Engineer: What surface does the binder cover on this death-on-curing family toxin from Brevibacterium, part of a type II toxin-antitoxin system?

Analyst: A largely helical patch and its neighboring loops, mixing hydrophobic, polar and charged side chains. The structures are modeled, so every effect on binding is a prediction, not a measurement.

Engineer: The target sequence is: MTIVYLGVEDVIRIHDSEERSGVRDRGILESAVEAPKGGFGGQEYYESLIEKAAALMRGLAQGHPFVDGNKRCAWLSAIVFLQLNDVSIVADQKIAAEFVEITVVKNRGSIAEIAGFLNRHQVLS

The starting binder, an 86-residue minibinder and our first parent, is: SEKEEFRILFRKFDEVIKKAKKFREEVEESEEGSEEDEERAEVLREELIELILVFPRLRQALESGDPDKFADYAEEIKELLEKLEQ

Predicted starting complex, target first:
Amino acid sequence: MTIVYLGVEDVIRIHDSEERSGVRDRGILESAVEAPKGGFGGQEYYESLIEKAAALMRGLAQGHPFVDGNKRCAWLSAIVFLQLNDVSIVADQKIAAEFVEITVVKNRGSIAEIAGFLNRHQVLS
Amino acid sequence: SEKEEFRILFRKFDEVIKKAKKFREEVEESEEGSEEDEERAEVLREELIELILVFPRLRQALESGDPDKFADYAEEIKELLEKLEQ
């Protein structure tokens, strides 16, 4: 099964749909966008779609590649990535925003914590 | 009702996502695939991203009880779904 990944321009489009503040650091943005494919010695760090989405969210939220709107962009990018791969996540918007702000950013959330949150909110089609 | 309309739109959305994913898989696996098919798959992908971004706004409008925003987002979603189903 081929995974549909987001490119840098996709993430910029997602960000711009919510916030018009621009890119602060393109290198950080590129690194965050490529994080889901990360690996060593031909072995990927993140094997599941949920883990890949968590890597994308963490890179965007913690890396702060945009001037503003990084937390919302991180959430939406993860949701779009998963939805393009036929995985639906449904969470109350205030709960999702609080999770990204507190757990992911303030508390430096791990891939496991983020993946756990996404998995708990997965809806079967 | 708004809740019923949300459910109907979400079902159509889910069907469109699955069809688009299947089409992309067919294009990538086909030895007979053309540049035209690959370009169409990319256009569909870009249009799907637009559609996916509106649904959270529709859900938020439903949950917050904002009928004017719900109607606006529902109409936007209907227009995008019609475009993608062609």

What happens with Arg45Asp/Ile52Leu in the binder's second helix?

Analyst: It is predicted to weaken binding greatly, and no reliable pose emerges. In the parent, Arg45 pairs with target Asp10 and hydrogen-bonds to the Tyr5 backbone, while Ile52 rests against Val80, Gln83 and Leu84. Aspartate might repel Asp10, but the edits aren't separated.

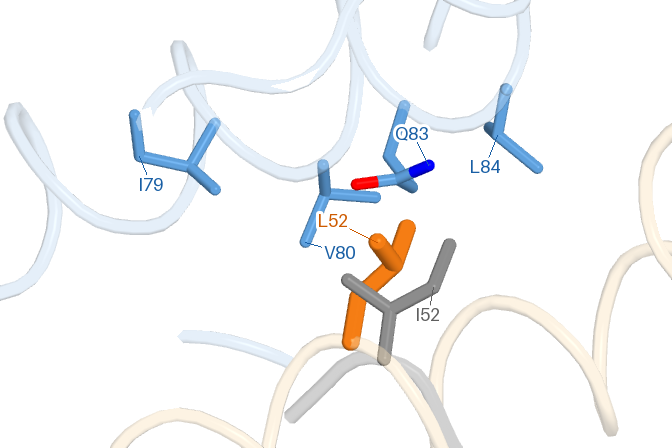
Ile52Leu laid onto the parent's pose near target Val80, Gln83 and Leu84, with the old side chain gray, the new one orange and target residues blue. These views use one predicted model apiece and draw its polar contacts as dashes; the discussion ignores those that don't recur across predictions.

Engineer: And Ile49Lys/Gln60Ile?

Analyst: That mutant is predicted to weaken binding. Lys49 forms a salt bridge with target Asp10 but gives up isoleucine's contact with Val80. Ile60 reaches target Leu76 and Gln93, and the pose shifts. A charge may fit poorly beside the hydrophobic patch.

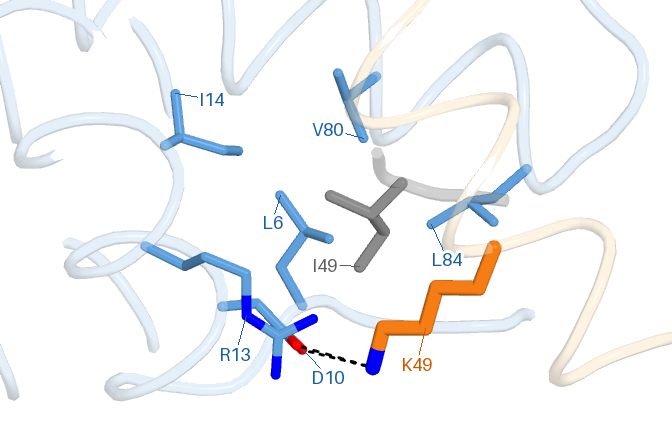
Ile49Lys with target Asp10, Val80 and Leu84.

Engineer: What about Glu46Asp/Gln60Met?

Analyst: Predicted binding is about the same, so the parent stays. Asp46 keeps the salt bridge to target Arg13, though it lies near the like-charged Asp10. Met60, like the glutamine, only grazes the target.

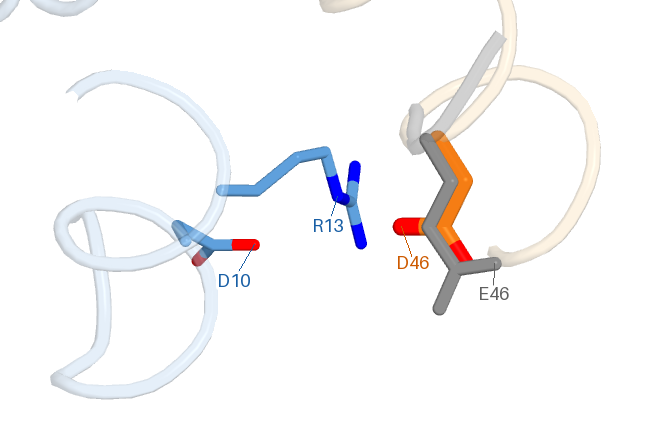
Glu46Asp with target Asp10 and Arg13.

Engineer: How does Ile17Val/Glu46Asn/Ile52Val fare?

Analyst: Together they are predicted to weaken binding. Neutral Asn46 loses the salt bridge to target Arg13, and the smaller Val52 no longer reaches Leu84. Either loss could matter. Val17, in the first helix, remains at the fringe of target Gln83 and Asp86.

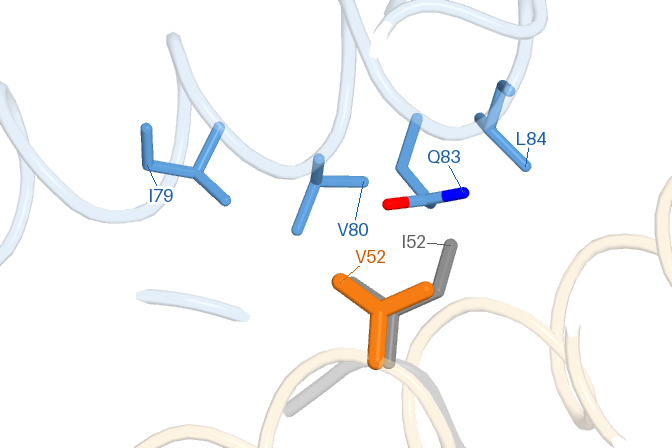
Ile52Val with target Val80, Gln83 and Leu84.

Engineer: What does Asp14Gln/Glu50Asp do?

Analyst: It is predicted to strengthen binding and becomes the parent. Binder Asp14 sits close to target Asp86; glutamine removes that like-charge pairing and hydrogen-bonds to Ser88. Asp50 forms a salt bridge with target Arg13, where Glu50 has no lasting contact. Both plausibly help.

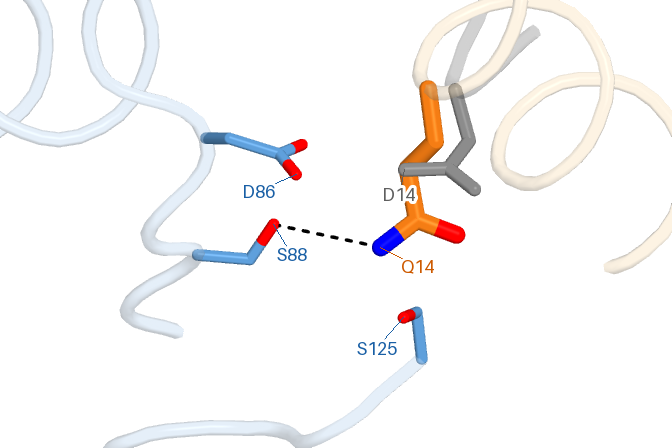
Asp14Gln with target Asp86, Ser88 and Ser125.

Engineer: And Gln60Asn/Glu63Tyr?

Analyst: Binding is predicted to hold level, and the parent stays. The shorter Asn60 loses the hydrogen bond that Gln60 now makes to target Gln93. Tyr63 removes a negative charge near target Asp92 but finds no stable partner. The effects may cancel, or both may be small.

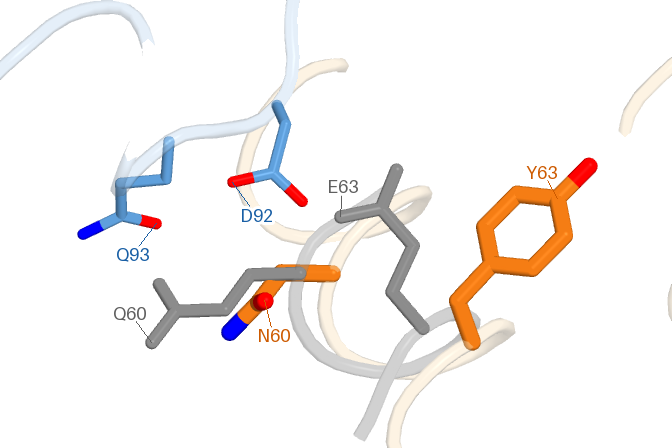
Gln60Asn/Glu63Tyr with target Asp92 and Gln93.

Engineer: What follows from Asp50Glu/Arg57Glu?

Analyst: The pair is predicted to weaken binding. Glu50 drops the salt bridge to target Arg13. Arg57 bonds to the target's Ser17 backbone and pairs with Glu18, whereas Glu57 faces Glu18 with the same charge. Its new salt bridge to Arg72 apparently doesn't compensate.

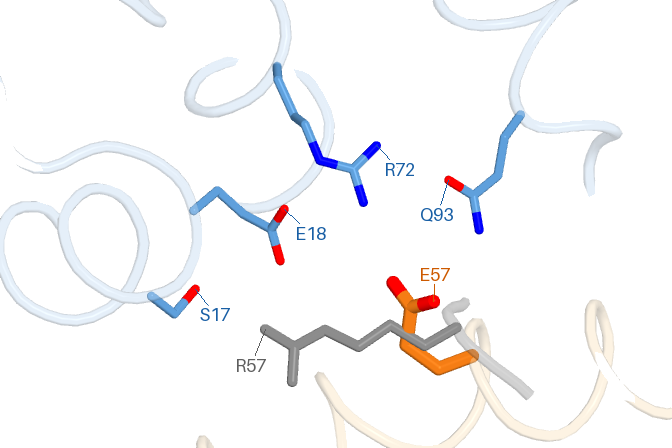
Arg57Glu with target Ser17, Glu18 and Arg72.

Engineer: How about Gln14Lys/Leu48Tyr/Ile52Phe?

Analyst: This is predicted to weaken binding sharply, and the binder's placement becomes uncertain. In the parent, Gln14 bonds to target Ser88, and Leu48 and Ile52 both lean on Leu84. Aromatic rings might crowd that patch, but without a trustworthy pose that is conjecture.

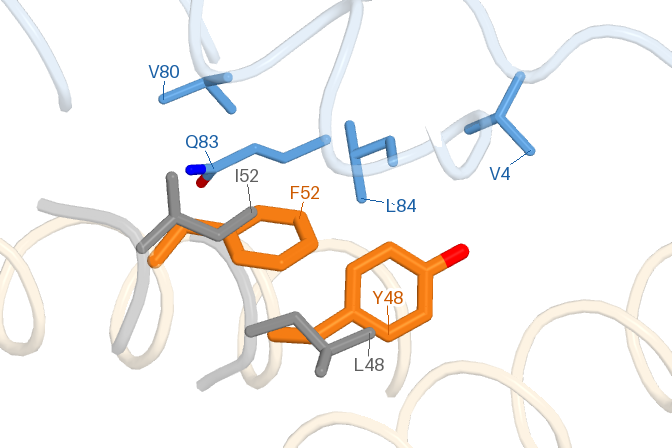
Leu48Tyr/Ile52Phe with target Val80, Gln83 and Leu84.

Engineer: What does Ile17Thr do?

Analyst: It is predicted to strengthen binding, and it carries forward. In this parent, Ile17 lies against target Gln83. Threonine keeps that contact and adds a hydrogen bond, so a small hydroxyl-bearing side chain seems to suit the amide. Binder Phe6 and Phe10 also settle against target Val90.

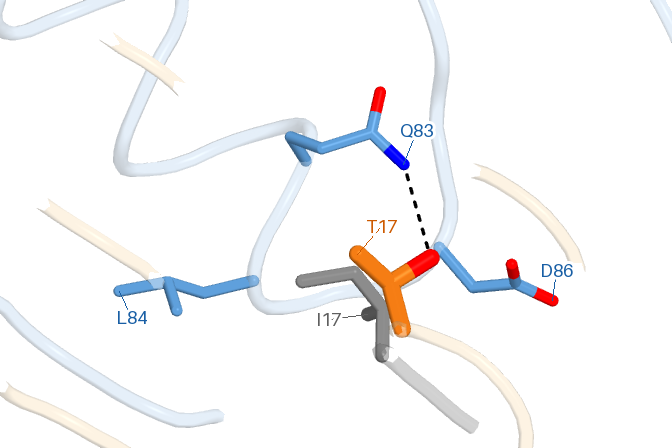
Ile17Thr with target Gln83, Leu84 and Asp86.

Engineer: And Lys21His/Arg59Tyr?

Analyst: The mutant is predicted to strengthen binding and replaces the parent. Lys21 only brushes the target, but His21 nestles against Met1, Asn85 and Asp86, hydrogen-bonding to Asp86 and the Thr2 backbone. Tyr59 trades arginine's salt bridge with target Asp92 for broader packing along Val90, Ala91 and Asp92. The rings may fit these loops better than flexible chains, though neither edit can claim the gain alone.

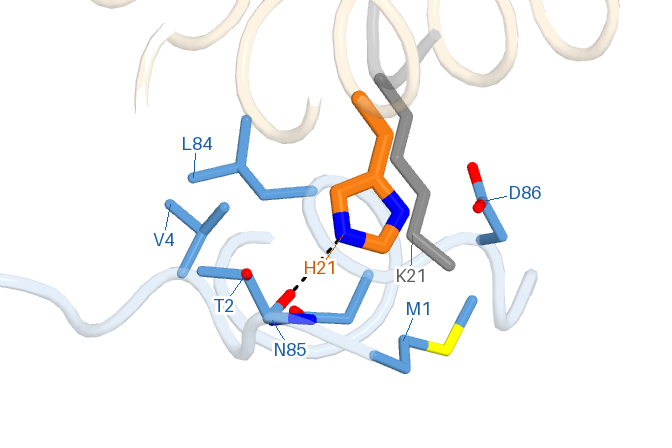
Lys21His with target Met1, Thr2, Asn85 and Asp86.

Engineer: What about Glu25Val?

Analyst: It is predicted to leave binding essentially unchanged, so Glu25 stays. Valine swaps a hydrogen bond to the target's Thr2 backbone for packing against that residue. Binder His21 loses its bonds to Thr2 and Asp86 while others form nearby, suggesting an adaptable edge.

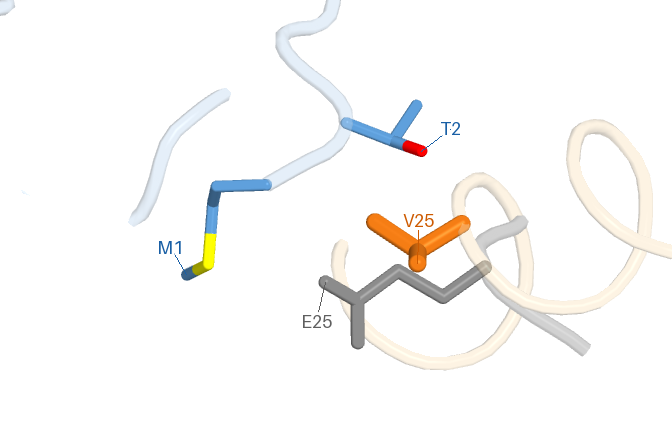
Glu25Val with target Met1 and Thr2.

Engineer: How does Leu53Arg/Gln60Leu come out?

Analyst: It is predicted to weaken binding severely, with no dependable pose. The parent's Leu53 sits among target Ile14, Leu76 and Val80, where burying a charge is probably costly. Leucine at 60 also cannot make glutamine's hydrogen bond to target Gln93, although the earlier mutant with Asn60 tolerates that loss.

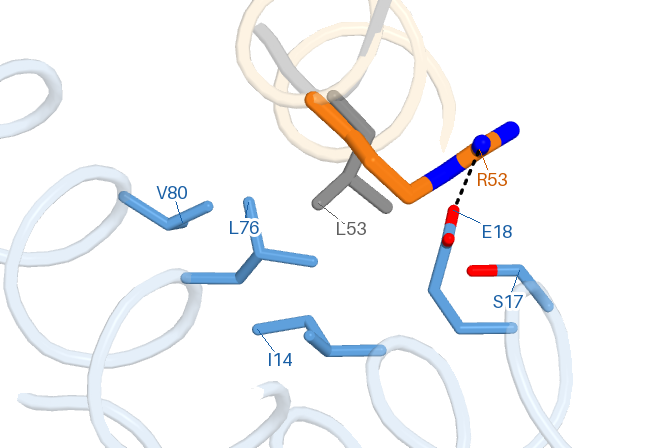
Leu53Arg with target Ile14, Leu76 and Val80.

Engineer: And Thr17Gln/Ile52Tyr?

Analyst: These edits are predicted to weaken binding greatly. Gln17 still hydrogen-bonds, now to target Asp86 and the Gln83 backbone. Tyr52 gains target Ile79 but leaves Leu84, and binder Phe10 loses Val90 and Val123. The larger side chains may disturb how the helices sit.

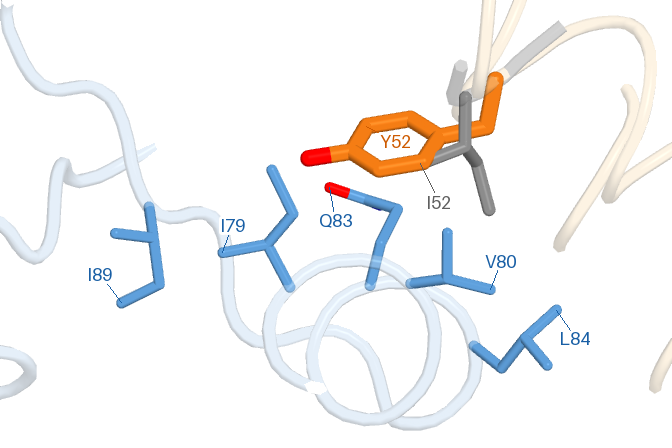
Ile52Tyr with target Ile79, Val80, Gln83 and Leu84.

Engineer: What is the effect of Tyr59Asp?

Analyst: That edit alone is predicted to weaken binding by a wide margin. The ring's packing along target Val90, Ala91 and Asp92 disappears, and aspartate only skims Gln93. Binder His21 also loses its hydrogen bonds to Thr2 and Asp86. A short acid seems ill suited to a loop that is partly hydrophobic and already negative.

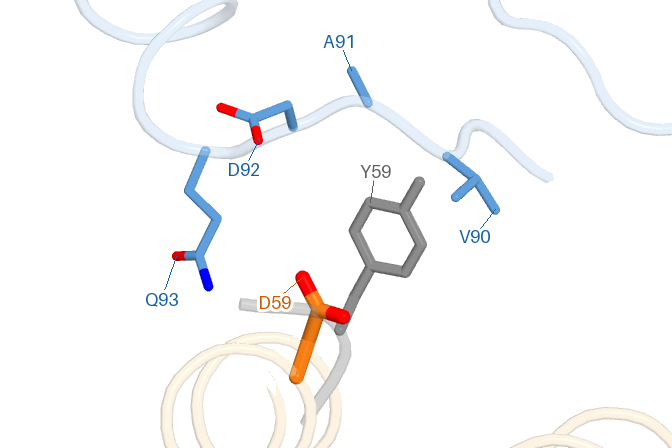
Tyr59Asp with target Val90, Ala91, Asp92 and Gln93.

Engineer: What about Glu25Gln/Arg57Ser/Gln60Glu?

Analyst: The combination is predicted to weaken binding drastically. Ser57 loses the salt bridge to target Glu18, and Gln25 loses the bond to the Thr2 backbone, while Glu60 still bonds to Gln93. Since valine is tolerated at 25, losing Arg57 is the likelier cause, though it isn't isolated.

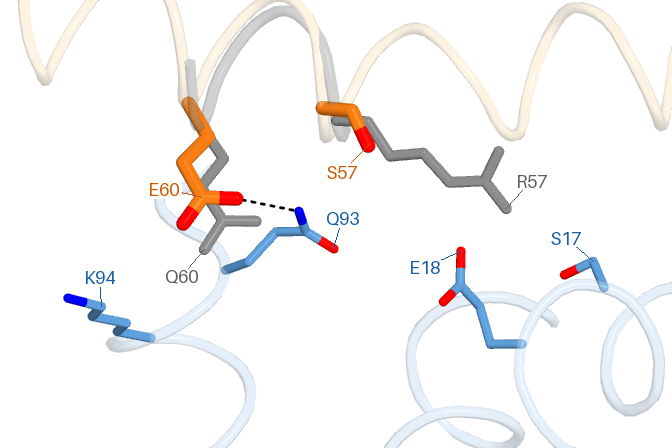
Arg57Ser/Gln60Glu with target Ser17, Glu18 and Gln93.

Engineer: And Phe6Tyr/Leu48Ser/Pro56Val?

Analyst: It is predicted to strengthen binding and becomes the parent. Tyr6 only grazes target Val90, Ser48 gives up most of leucine's contact with Leu84, and Val56 keeps Leu76 but loses Gln93. Those contacts don't explain the gain. Replacing a proline within the second helix may steady it, and binder Arg45 and Glu46 do make new contacts with target Val4 and Arg13.

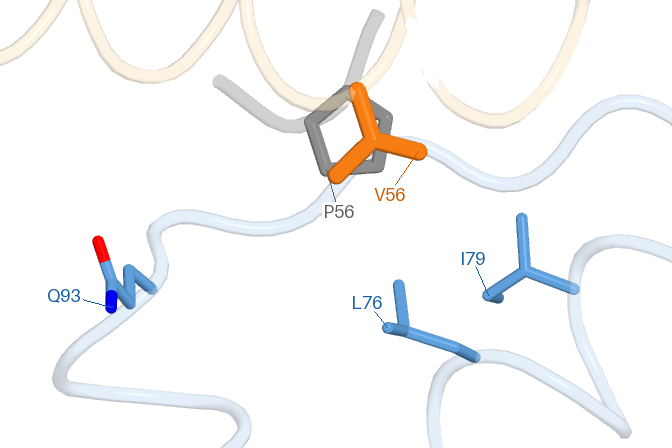
Pro56Val with target Leu76, Ile79 and Gln93.

Engineer: Which design is best overall?

Analyst: That last mutant, which is predicted to bind far better than the start, with a confidently modeled interface. It carries Phe6Tyr/Asp14Gln/Ile17Thr/Lys21His/Leu48Ser/Glu50Asp/Pro56Val/Arg59Tyr.

Its sequence is: SEKEEYRILFRKFQEVTKKAHKFREEVEESEEGSEEDEERAEVLREESIDLILVFVRLYQALESGDPDKFADYAEEIKELLEKLEQ

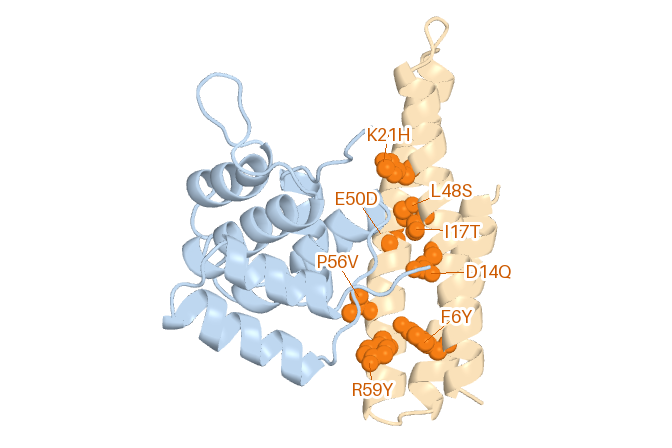
The final complex, with the target pale blue, the binder pale orange and side chains that differ from the start as orange spheres.

Engineer: So what does this target want from a binder?

Analyst: The predictions favor aliphatic side chains at binder positions 49, 52 and 53, covering target Ile14, Leu76, Val80 and Leu84. Every mutant that replaces Ile49, Ile52 or Leu53 is predicted to bind less well, although each includes other edits. Around that center, they favor complementary charges on the binder: Arg45 for target Asp10, Asp50 for Arg13 and Arg57 for Glu18.

Along the first helix, they favor neutral hydrogen-bonding residues: Gln14 for target Ser88, Thr17 for Gln83 and His21 for Thr2 and Asp86. Target Val90 suits the rings of binder Phe10 and Tyr59. Binder positions 25, 60 and 63 appear more forgiving, and 48 accepts serine.

The predictions argue against charges or aromatic bulk in the hydrophobic center, acids facing target Glu18 or Asp86, and aspartate in place of binder Tyr59.